# Fitting a nanobody to a greasy, acidic helical surface

How can a binder cover exposed hydrophobic side chains while accommodating the charges beside them? This site, on a cytosolic protein from Sulfoacidibacillus, mixes tryptophan, methionine and leucine with acidic residues that are costly to strip of water.

Target sequence: MQHLFHYDERLQLEVPTLQQAWTAYTEDERRSILEYWEPMRGKIPGVIGKYEAHISQLHEQLNNEEDWDTTLQIMDNINDYASRINDLNILYRMQPDSQLTDEFEVE

Starting nanobody: EVQLVESGGGLVQPGGSLRLSCAASGGTLYGYAVGWFRQAPGKEREFVAAISQKSGLIAYADSVKGRFTISADNSKNTAYLQMNSLKPEDTAVYYCAKRRSDGGDDWGQGTLVTVSS

Folding the sequences together gives this model.
């Protein structure tokens, strides 16, 4: 199972890197993939909360910022954390329920 | 070198509105980040709002969120700050800023906003 997952430093969890279409895996393989994924998926709300806290801290820094160059750096960092949260939300919405679908990822 | 000229400041009652303009000449605002800062008497300059035209990201200071709106009109080479529900605490000289291509910043001379009953 570990060869079908890759640790993503940006998202701070192992994410699926499937080597073939979801429908090409057997039912037993799909079940094993979902069982491996479920604990990783369960960490997502905690990572999102951590990134939201970072964004809140960066917004607080903006309130007292005098320097344009630093302002732009803070805005870039906010954008990066927001992009990570967006990716985590997409991963979290993957439906590992009893349905065997064509897609591992949501929509 | 880009020259930035702020306009639209003035005296307004609490709860009133003003729209500030930041007109650029000698260069373009298109593709550059533009920001508004303000400085009240006896205080340090503080961030108000910024727009990154590269990423589309807009940020506001907490004290102005929901009341102020930053925008840019590239056809007029002008950035705007729409200020609604003004409070006496918003009294300051408002400056616009633009990032230069050489890594420095261009600043306007400022426009005074006074909110007083």
């Amino acid at each position: 199972m570990q060869h079908l997952f890759h640790y993503d430093e940006r998202l701070q969890l192992e994410v699926p890197t499937l080597q073939q279409a979801w429908t090409a895996y057997t039912e037993d393989e799909r079940r094993s993939i979902l069982e491996y994924w479920e604990p990783m998926r369960g960490k997502i709300p905690g990572v999102i909360g951590k990134y939201e806290a970072h964004i809140s801290q960066l917004h607080e820094q903006l309130n007292n910022e005098e320097d344009w160059d630093t302002t732009l750096q803070i805005m870039d960092n906010i954008n990066d954390y927001a992009s990570r949260i967006n990716d985590l939300n997409i991963l979290y919405r993957m439906q590992p329920d009893s349905q065997l679908t064509d897609e591992f990822e949501v929509e | 070198e880009v020259q930035l000229v702020e306009s639209g400041g003035g005296l307004v009652q609490p709860g009133g509105s003003l729209r500030l303009s930041c007109a650029a000449s000698g260069g373009t605002l298109y593709g550059y980040a533009v920001g508004w800062f303000r400085q009240a008497p006896g205080k340090e300059r503080e961030f108000v709002a910024a727009i990154s035209q590269k990423s589309g990201l807009i940020a506001y200071a907490d004290s102005v969120k929901g009341r102020f709106t930053i925008s840019a009109d590239n056809s007029k080479n002008t950035a705007y700050l729409q200020m609604n529900s003004l409070k006496p605490e918003d009294t300051a000289v408002y400056y616009c800023a633009k990032r230069r291509s050489d890594g420095g910043d261009d600043w306007g001379q400022g426009t005074l906003v006074t909110v007083s009953s």

All structures and binding outcomes here are computed estimates, and none has been measured. Numbering runs sequentially along each chain, without an antibody scheme. Each candidate mutates the baseline, the best nanobody so far, and only improvements are carried forward.

## Ala97Arg

Problem: Does Ala97Arg undermine what the starting design does well?

Solution: No, it builds on it, with a large predicted gain. In CDR3, both side chains rest against target Trp68, but arginine's length and positive charge may better suit an aromatic ring in acidic surroundings. Binder Ser52 also gains contact with target Met75. This becomes the baseline.

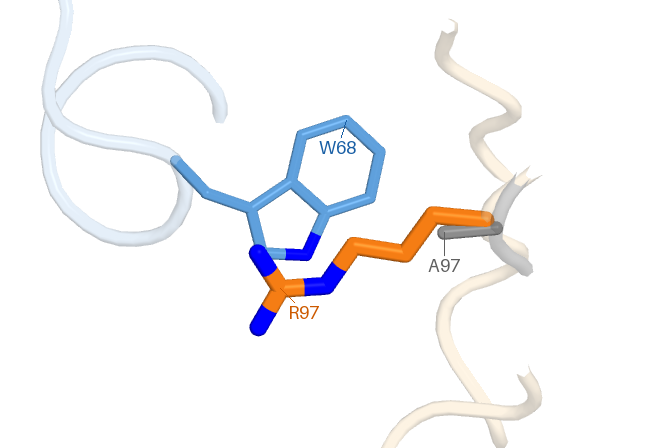
Ala97Arg beside target Trp68, with the old binder overlaid on the new pose, the old side chain gray, the new orange and the target blue. Dashes in these pictures mark polar contacts in a single prediction; the text goes by what most predictions agree on, which may be fewer bonds.

## Ser52Arg+Ser55Arg+Arg99Gly

Problem: What's the likely effect of Ser52Arg+Ser55Arg+Arg99Gly?

Solution: A large predicted loss, with no reliable pose. Glycine removes the CDR3 side chain that touches target Trp68 and Leu72 and forms a salt bridge with Asp69. The CDR2 arginines may also crowd target Met75 and Asn79, where the serines sit.

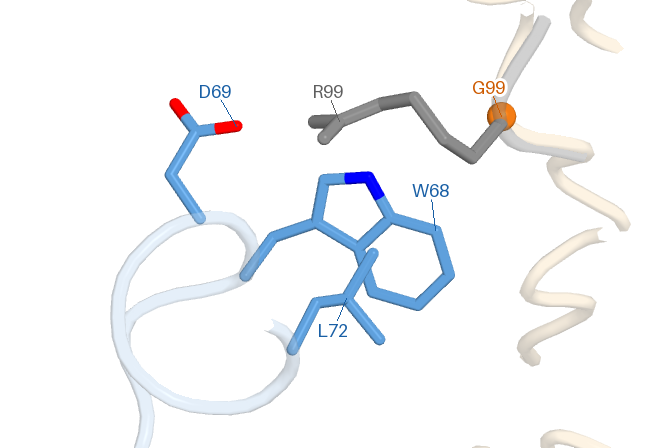
Arg99Gly overlaid on the baseline pose, near target Trp68, Asp69 and Leu72.

## Leu57Val

Problem: Is the Leu57Val candidate a poorer binder than the baseline?

Solution: Yes, it is predicted to be far poorer. This CDR2 position meets target Met75 and Ile78 either way, so the contacts don't explain the drop. Shorter, beta-branched valine may fit less snugly.

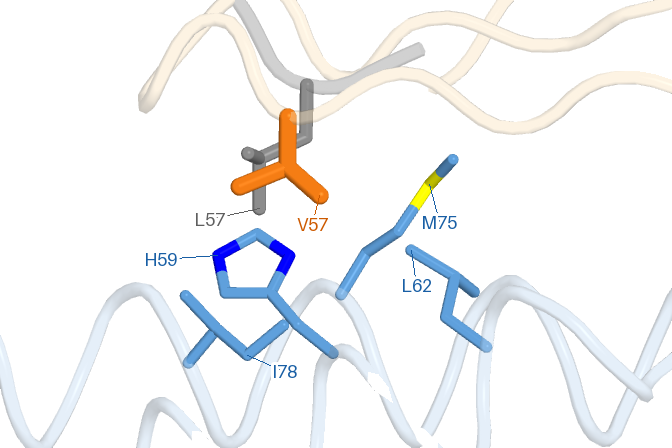
Leu57Val among target His59, Leu62, Met75 and Ile78.

## Leu57Val+Arg99Asn

Problem: Does Leu57Val+Arg99Asn bind less well than the baseline?

Solution: Yes, much less well by prediction, and its placement is uncertain. Valine is already costly alone, and neutral asparagine cannot keep the salt bridge to target Asp69.

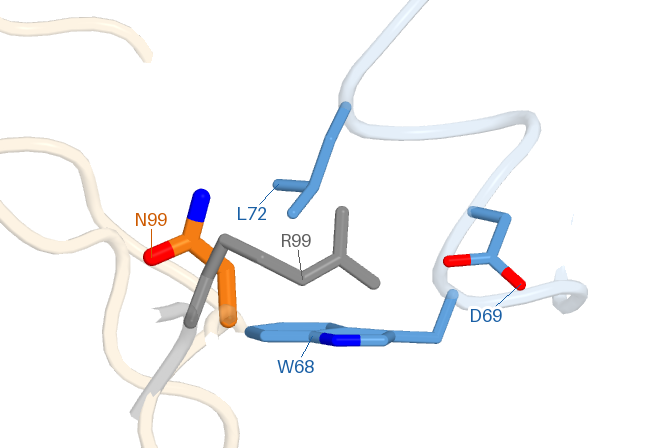
Arg99Asn overlaid on the baseline pose, near target Trp68, Asp69 and Leu72.

## Val34Phe+Gly35Ser+Leu57Arg

Problem: If we introduce Val34Phe+Gly35Ser+Leu57Arg, should we expect improvement?

Solution: No, expect a steep decline, without a dependable pose. The original CDR1 residues only graze target Trp68, while binder Leu57 lies against target Met75 and Ile78. A charge may suit that greasy patch poorly, though any of the mutations could contribute.

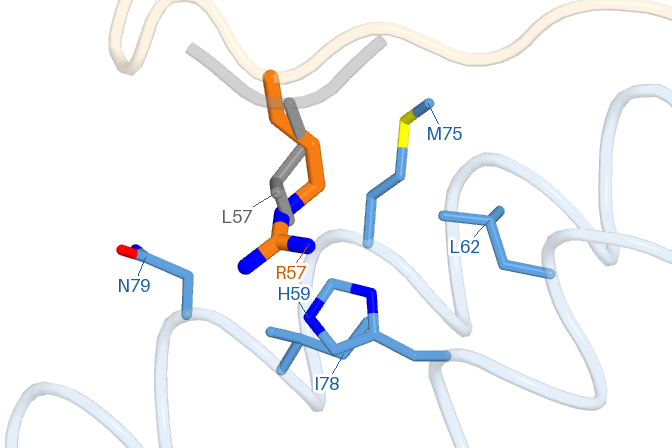
Leu57Arg overlaid on the baseline pose, near target Leu62, Met75 and Ile78.

## Leu57Ile+Ala59Trp

Problem: Is it correct that Leu57Ile+Ala59Trp outperforms the baseline?

Solution: No, it is predicted to fall far short, with no convincing arrangement. Isoleucine alters the shape facing target Met75 and Ile78, and tryptophan may be too bulky where the CDR2 alanine meets target Leu62.

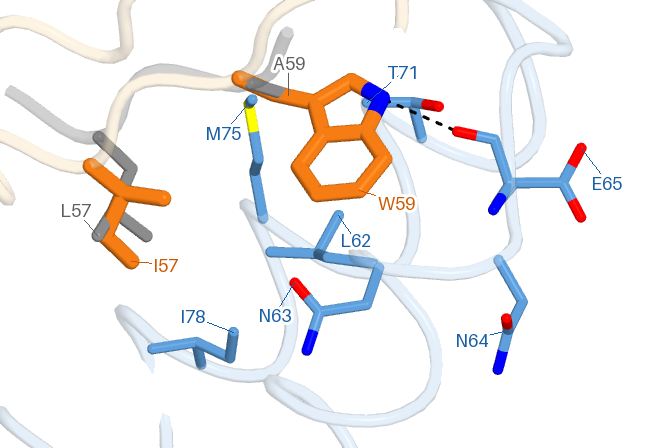
Leu57Ile+Ala59Trp with target residues including Leu62, Met75 and Ile78.

## Leu57Val+Arg97Lys

Problem: Does Leu57Val+Arg97Lys undermine the baseline's strengths?

Solution: Yes, predicted binding falls sharply and the pose is unresolved. Lysine keeps the charge but lacks the flat guanidinium group that may suit target Trp68. Since valine alone is damaging, we cannot judge lysine separately.

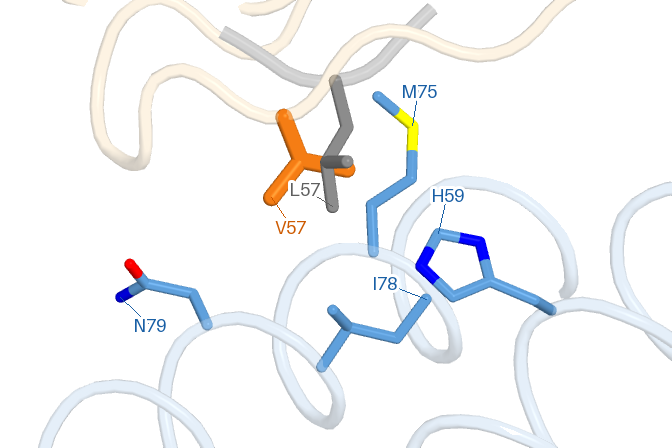
Leu57Val near target His59, Met75, Ile78 and Asn79.

## Ala33Ile+Ser55Ile+Ile58Val

Problem: What's the likely effect of Ala33Ile+Ser55Ile+Ile58Val?

Solution: A large loss in computed binding. In CDR1, Ile33 adds target Trp68 and Met75 to alanine's contact with Leu72. Binder Ile55 reaches target Met75 as well as Asn79, while position 58 stays peripheral. However, binder Ala50 and Ser52 lose their packing, and binder Asp105 loses its hydrogen bond to target Trp68. Added bulk may displace existing contacts.

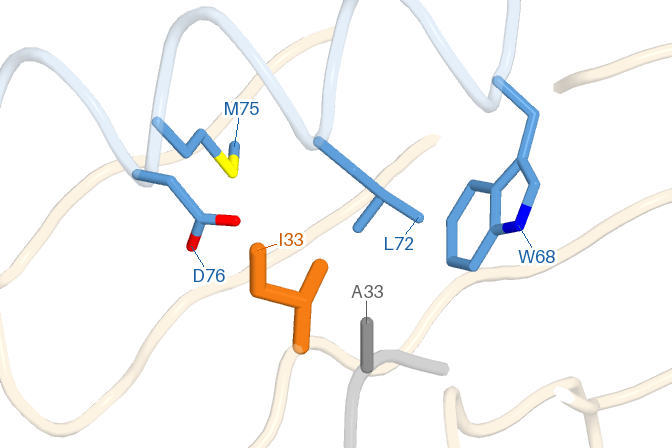
Ala33Ile with target Trp68, Leu72, Met75 and Asp76.

## Ser52Lys+Leu57Met+Arg97Gln

Problem: Is Ser52Lys+Leu57Met+Arg97Gln a poorer binder than the baseline?

Solution: Yes, it is modelled as far poorer, with no trustworthy placement. The CDR2 mutations put longer chains where serine and leucine meet target Met75, while glutamine removes the positive charge beside target Trp68. Their effects cannot be separated.

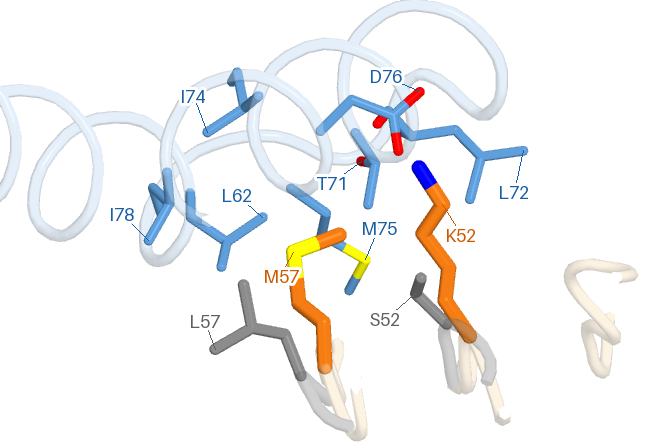
Ser52Lys+Leu57Met overlaid on the baseline pose, near target Leu72, Met75 and Ile78.

## Arg99Lys

Problem: Does the Arg99Lys candidate bind less well than the baseline?

Solution: Yes, it is predicted to bind less well. Lysine keeps the salt bridge to target Asp69 and the contact with Leu72, but no longer packs against Trp68. Although binder Ala33 now touches that ring, arginine appears to supply useful shape as well as charge.

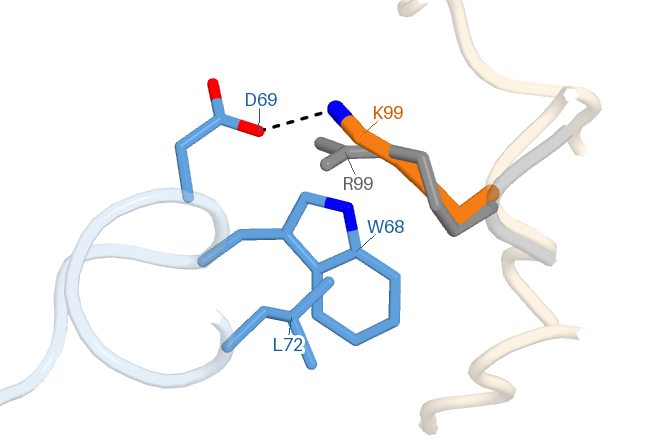
Arg99Lys beside target Trp68, Asp69 and Leu72.

## Ala33Thr

Problem: If we introduce Ala33Thr, should we expect the binder to improve?

Solution: No, expect a large decline. Threonine retains alanine's contact with target Leu72 and adds Trp68, so lost packing is not the explanation. Its branched, polar side chain may fit this hydrophobic spot poorly.

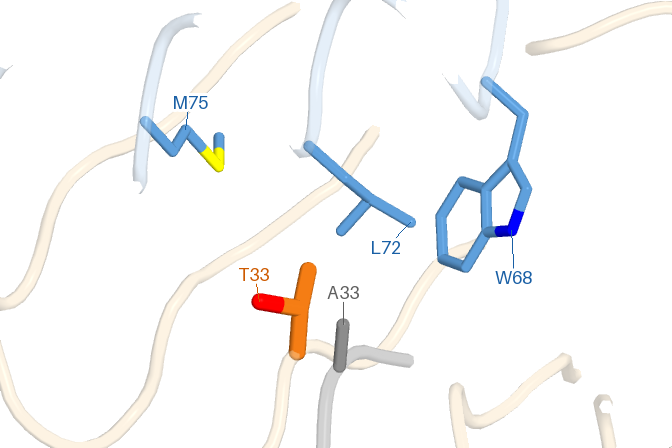
Ala33Thr beside target Trp68, Leu72 and Met75.

## Ala33Ile+Ser52Gly

Problem: Is it correct that Ala33Ile+Ser52Gly outperforms the baseline?

Solution: No, computed binding is far weaker and the pose is doubtful. Isoleucine may crowd target Leu72, consistent with the other enlargements of binder Ala33. Glycine also removes the side chain beside target Met75, so either could matter.

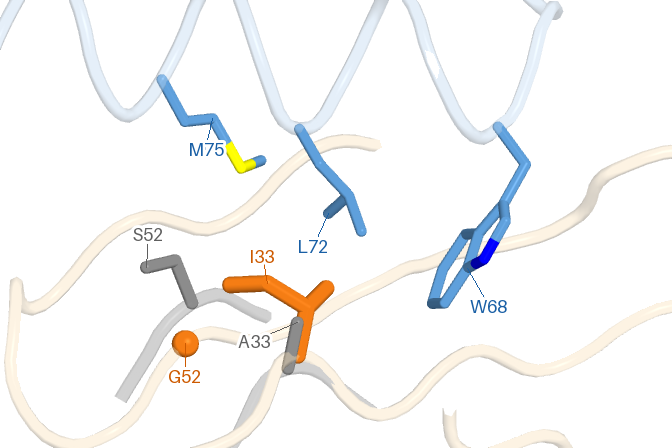
Ala33Ile+Ser52Gly overlaid on the baseline pose, near target Trp68, Leu72 and Met75.

## Ala50Trp+Ser52Gly+Ile58Arg

Problem: Does Ala50Trp+Ser52Gly+Ile58Arg undermine what the baseline does well?

Solution: Yes, the predicted loss is severe, and no reliable complex emerges. In CDR2, Ala50 already sits against target Trp68, so tryptophan may clash there. The other mutations remove a side chain near target Met75 and add charge where isoleucine brushes target Leu62 and Met75, leaving the cause uncertain.

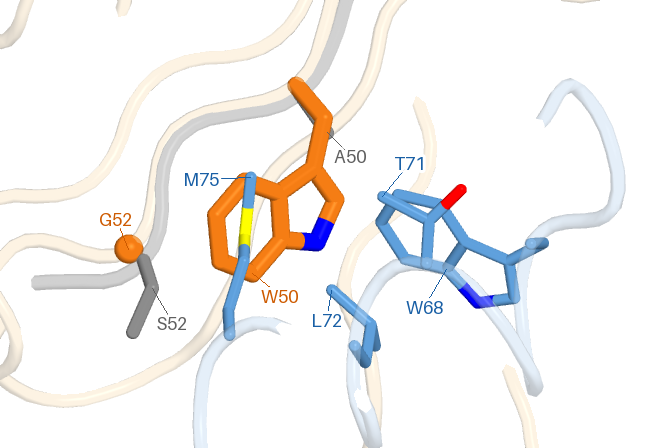
Ala50Trp+Ser52Gly overlaid on the baseline pose, near target Trp68, Thr71, Leu72 and Met75.

## Lys54Asn+Ser55Tyr+Ile58Thr

Problem: What's the likely effect of Lys54Asn+Ser55Tyr+Ile58Thr?

Solution: A gain in predicted binding, making this the baseline. Where serine meets only target Asn79, tyrosine also covers Met75 and Asp76 and hydrogen-bonds to the latter. Elsewhere in CDR2, position 54 loses its faint contact with target Asp76, position 58 stays marginal, and Ser52 eases off target Met75. Tyrosine's ring and hydroxyl plausibly suit this mixed surface, though no candidate isolates that mutation.

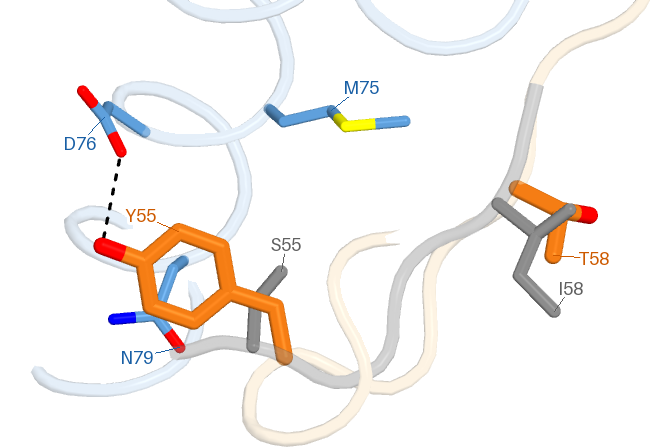
Ser55Tyr+Ile58Thr with target Met75, Asp76 and Asn79.

## Ser52Asn+Asn54Lys

Problem: Is Ser52Asn+Asn54Lys a poorer binder than the baseline?

Solution: No, it is modelled as better and becomes the baseline. Binder position 52 only skims target Met75 before and after, and neither Asn54 nor the restored lysine holds a lasting contact. The contacts don't explain the gain, though positive charge may help near an acidic surface.

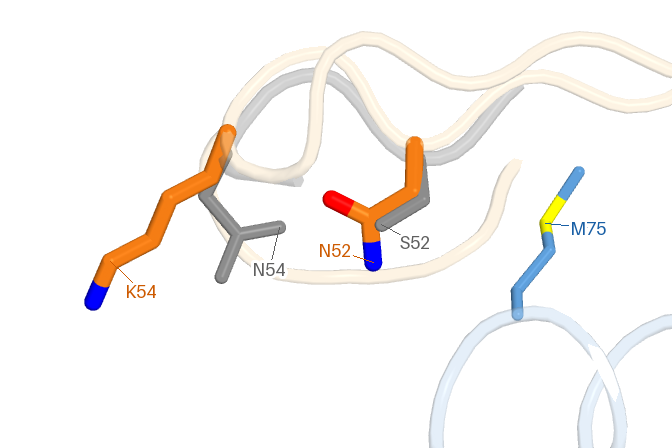
Ser52Asn+Asn54Lys with target Met75.

## Gly35Phe

Problem: Does the Gly35Phe candidate bind less well than the baseline?

Solution: Yes, expected binding drops steeply, with no settled pose. This CDR1 glycine lies at the edge of contact with target Trp68, and the gap is probably too small for a phenyl ring.

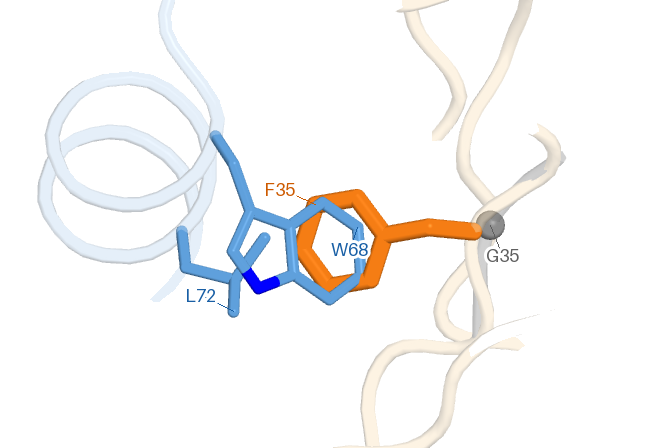
Gly35Phe overlaid on the baseline pose, near target Trp68 and Leu72.

## What this target wants

The best design carries Ser52Asn+Ser55Tyr+Ile58Thr+Ala97Arg. It has a confidently modelled interface and is predicted to bind far better than the starting nanobody.

Final nanobody: EVQLVESGGGLVQPGGSLRLSCAASGGTLYGYAVGWFRQAPGKEREFVAAINQKYGLTAYADSVKGRFTISADNSKNTAYLQMNSLKPEDTAVYYCRKRRSDGGDDWGQGTLVTVSS

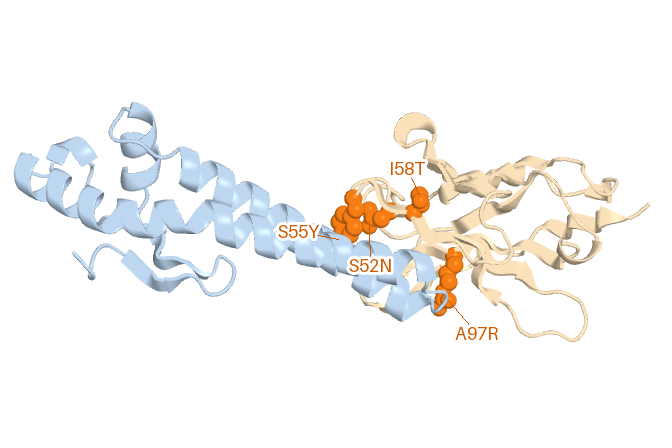
The final complex, with the target pale blue, the binder pale orange and side chains differing from the start as orange spheres.

The predictions favor surrounding target Trp68 with binder Arg97 and Arg99, framework Phe37 and Phe47, small Ala50 and a hydrogen bond from Asp105. Binder Arg99 also pairs with target Asp69, and lysine is an incomplete substitute.

Further along the helix, they favor binder Leu57 against target Met75 and Ile78, and probably binder Tyr55 across target Met75, Asp76 and Asn79. Binder Asn52, Lys54 and Thr58 have support only in combinations.

They argue against replacing binder Leu57 or either interface arginine in CDR3, and against enlarging Ala33 or Gly35. Bulk at binder Ala50 and Ala59 also looks risky, although neither is tested alone. On this surface, extra contacts appear to help only where there is room for them.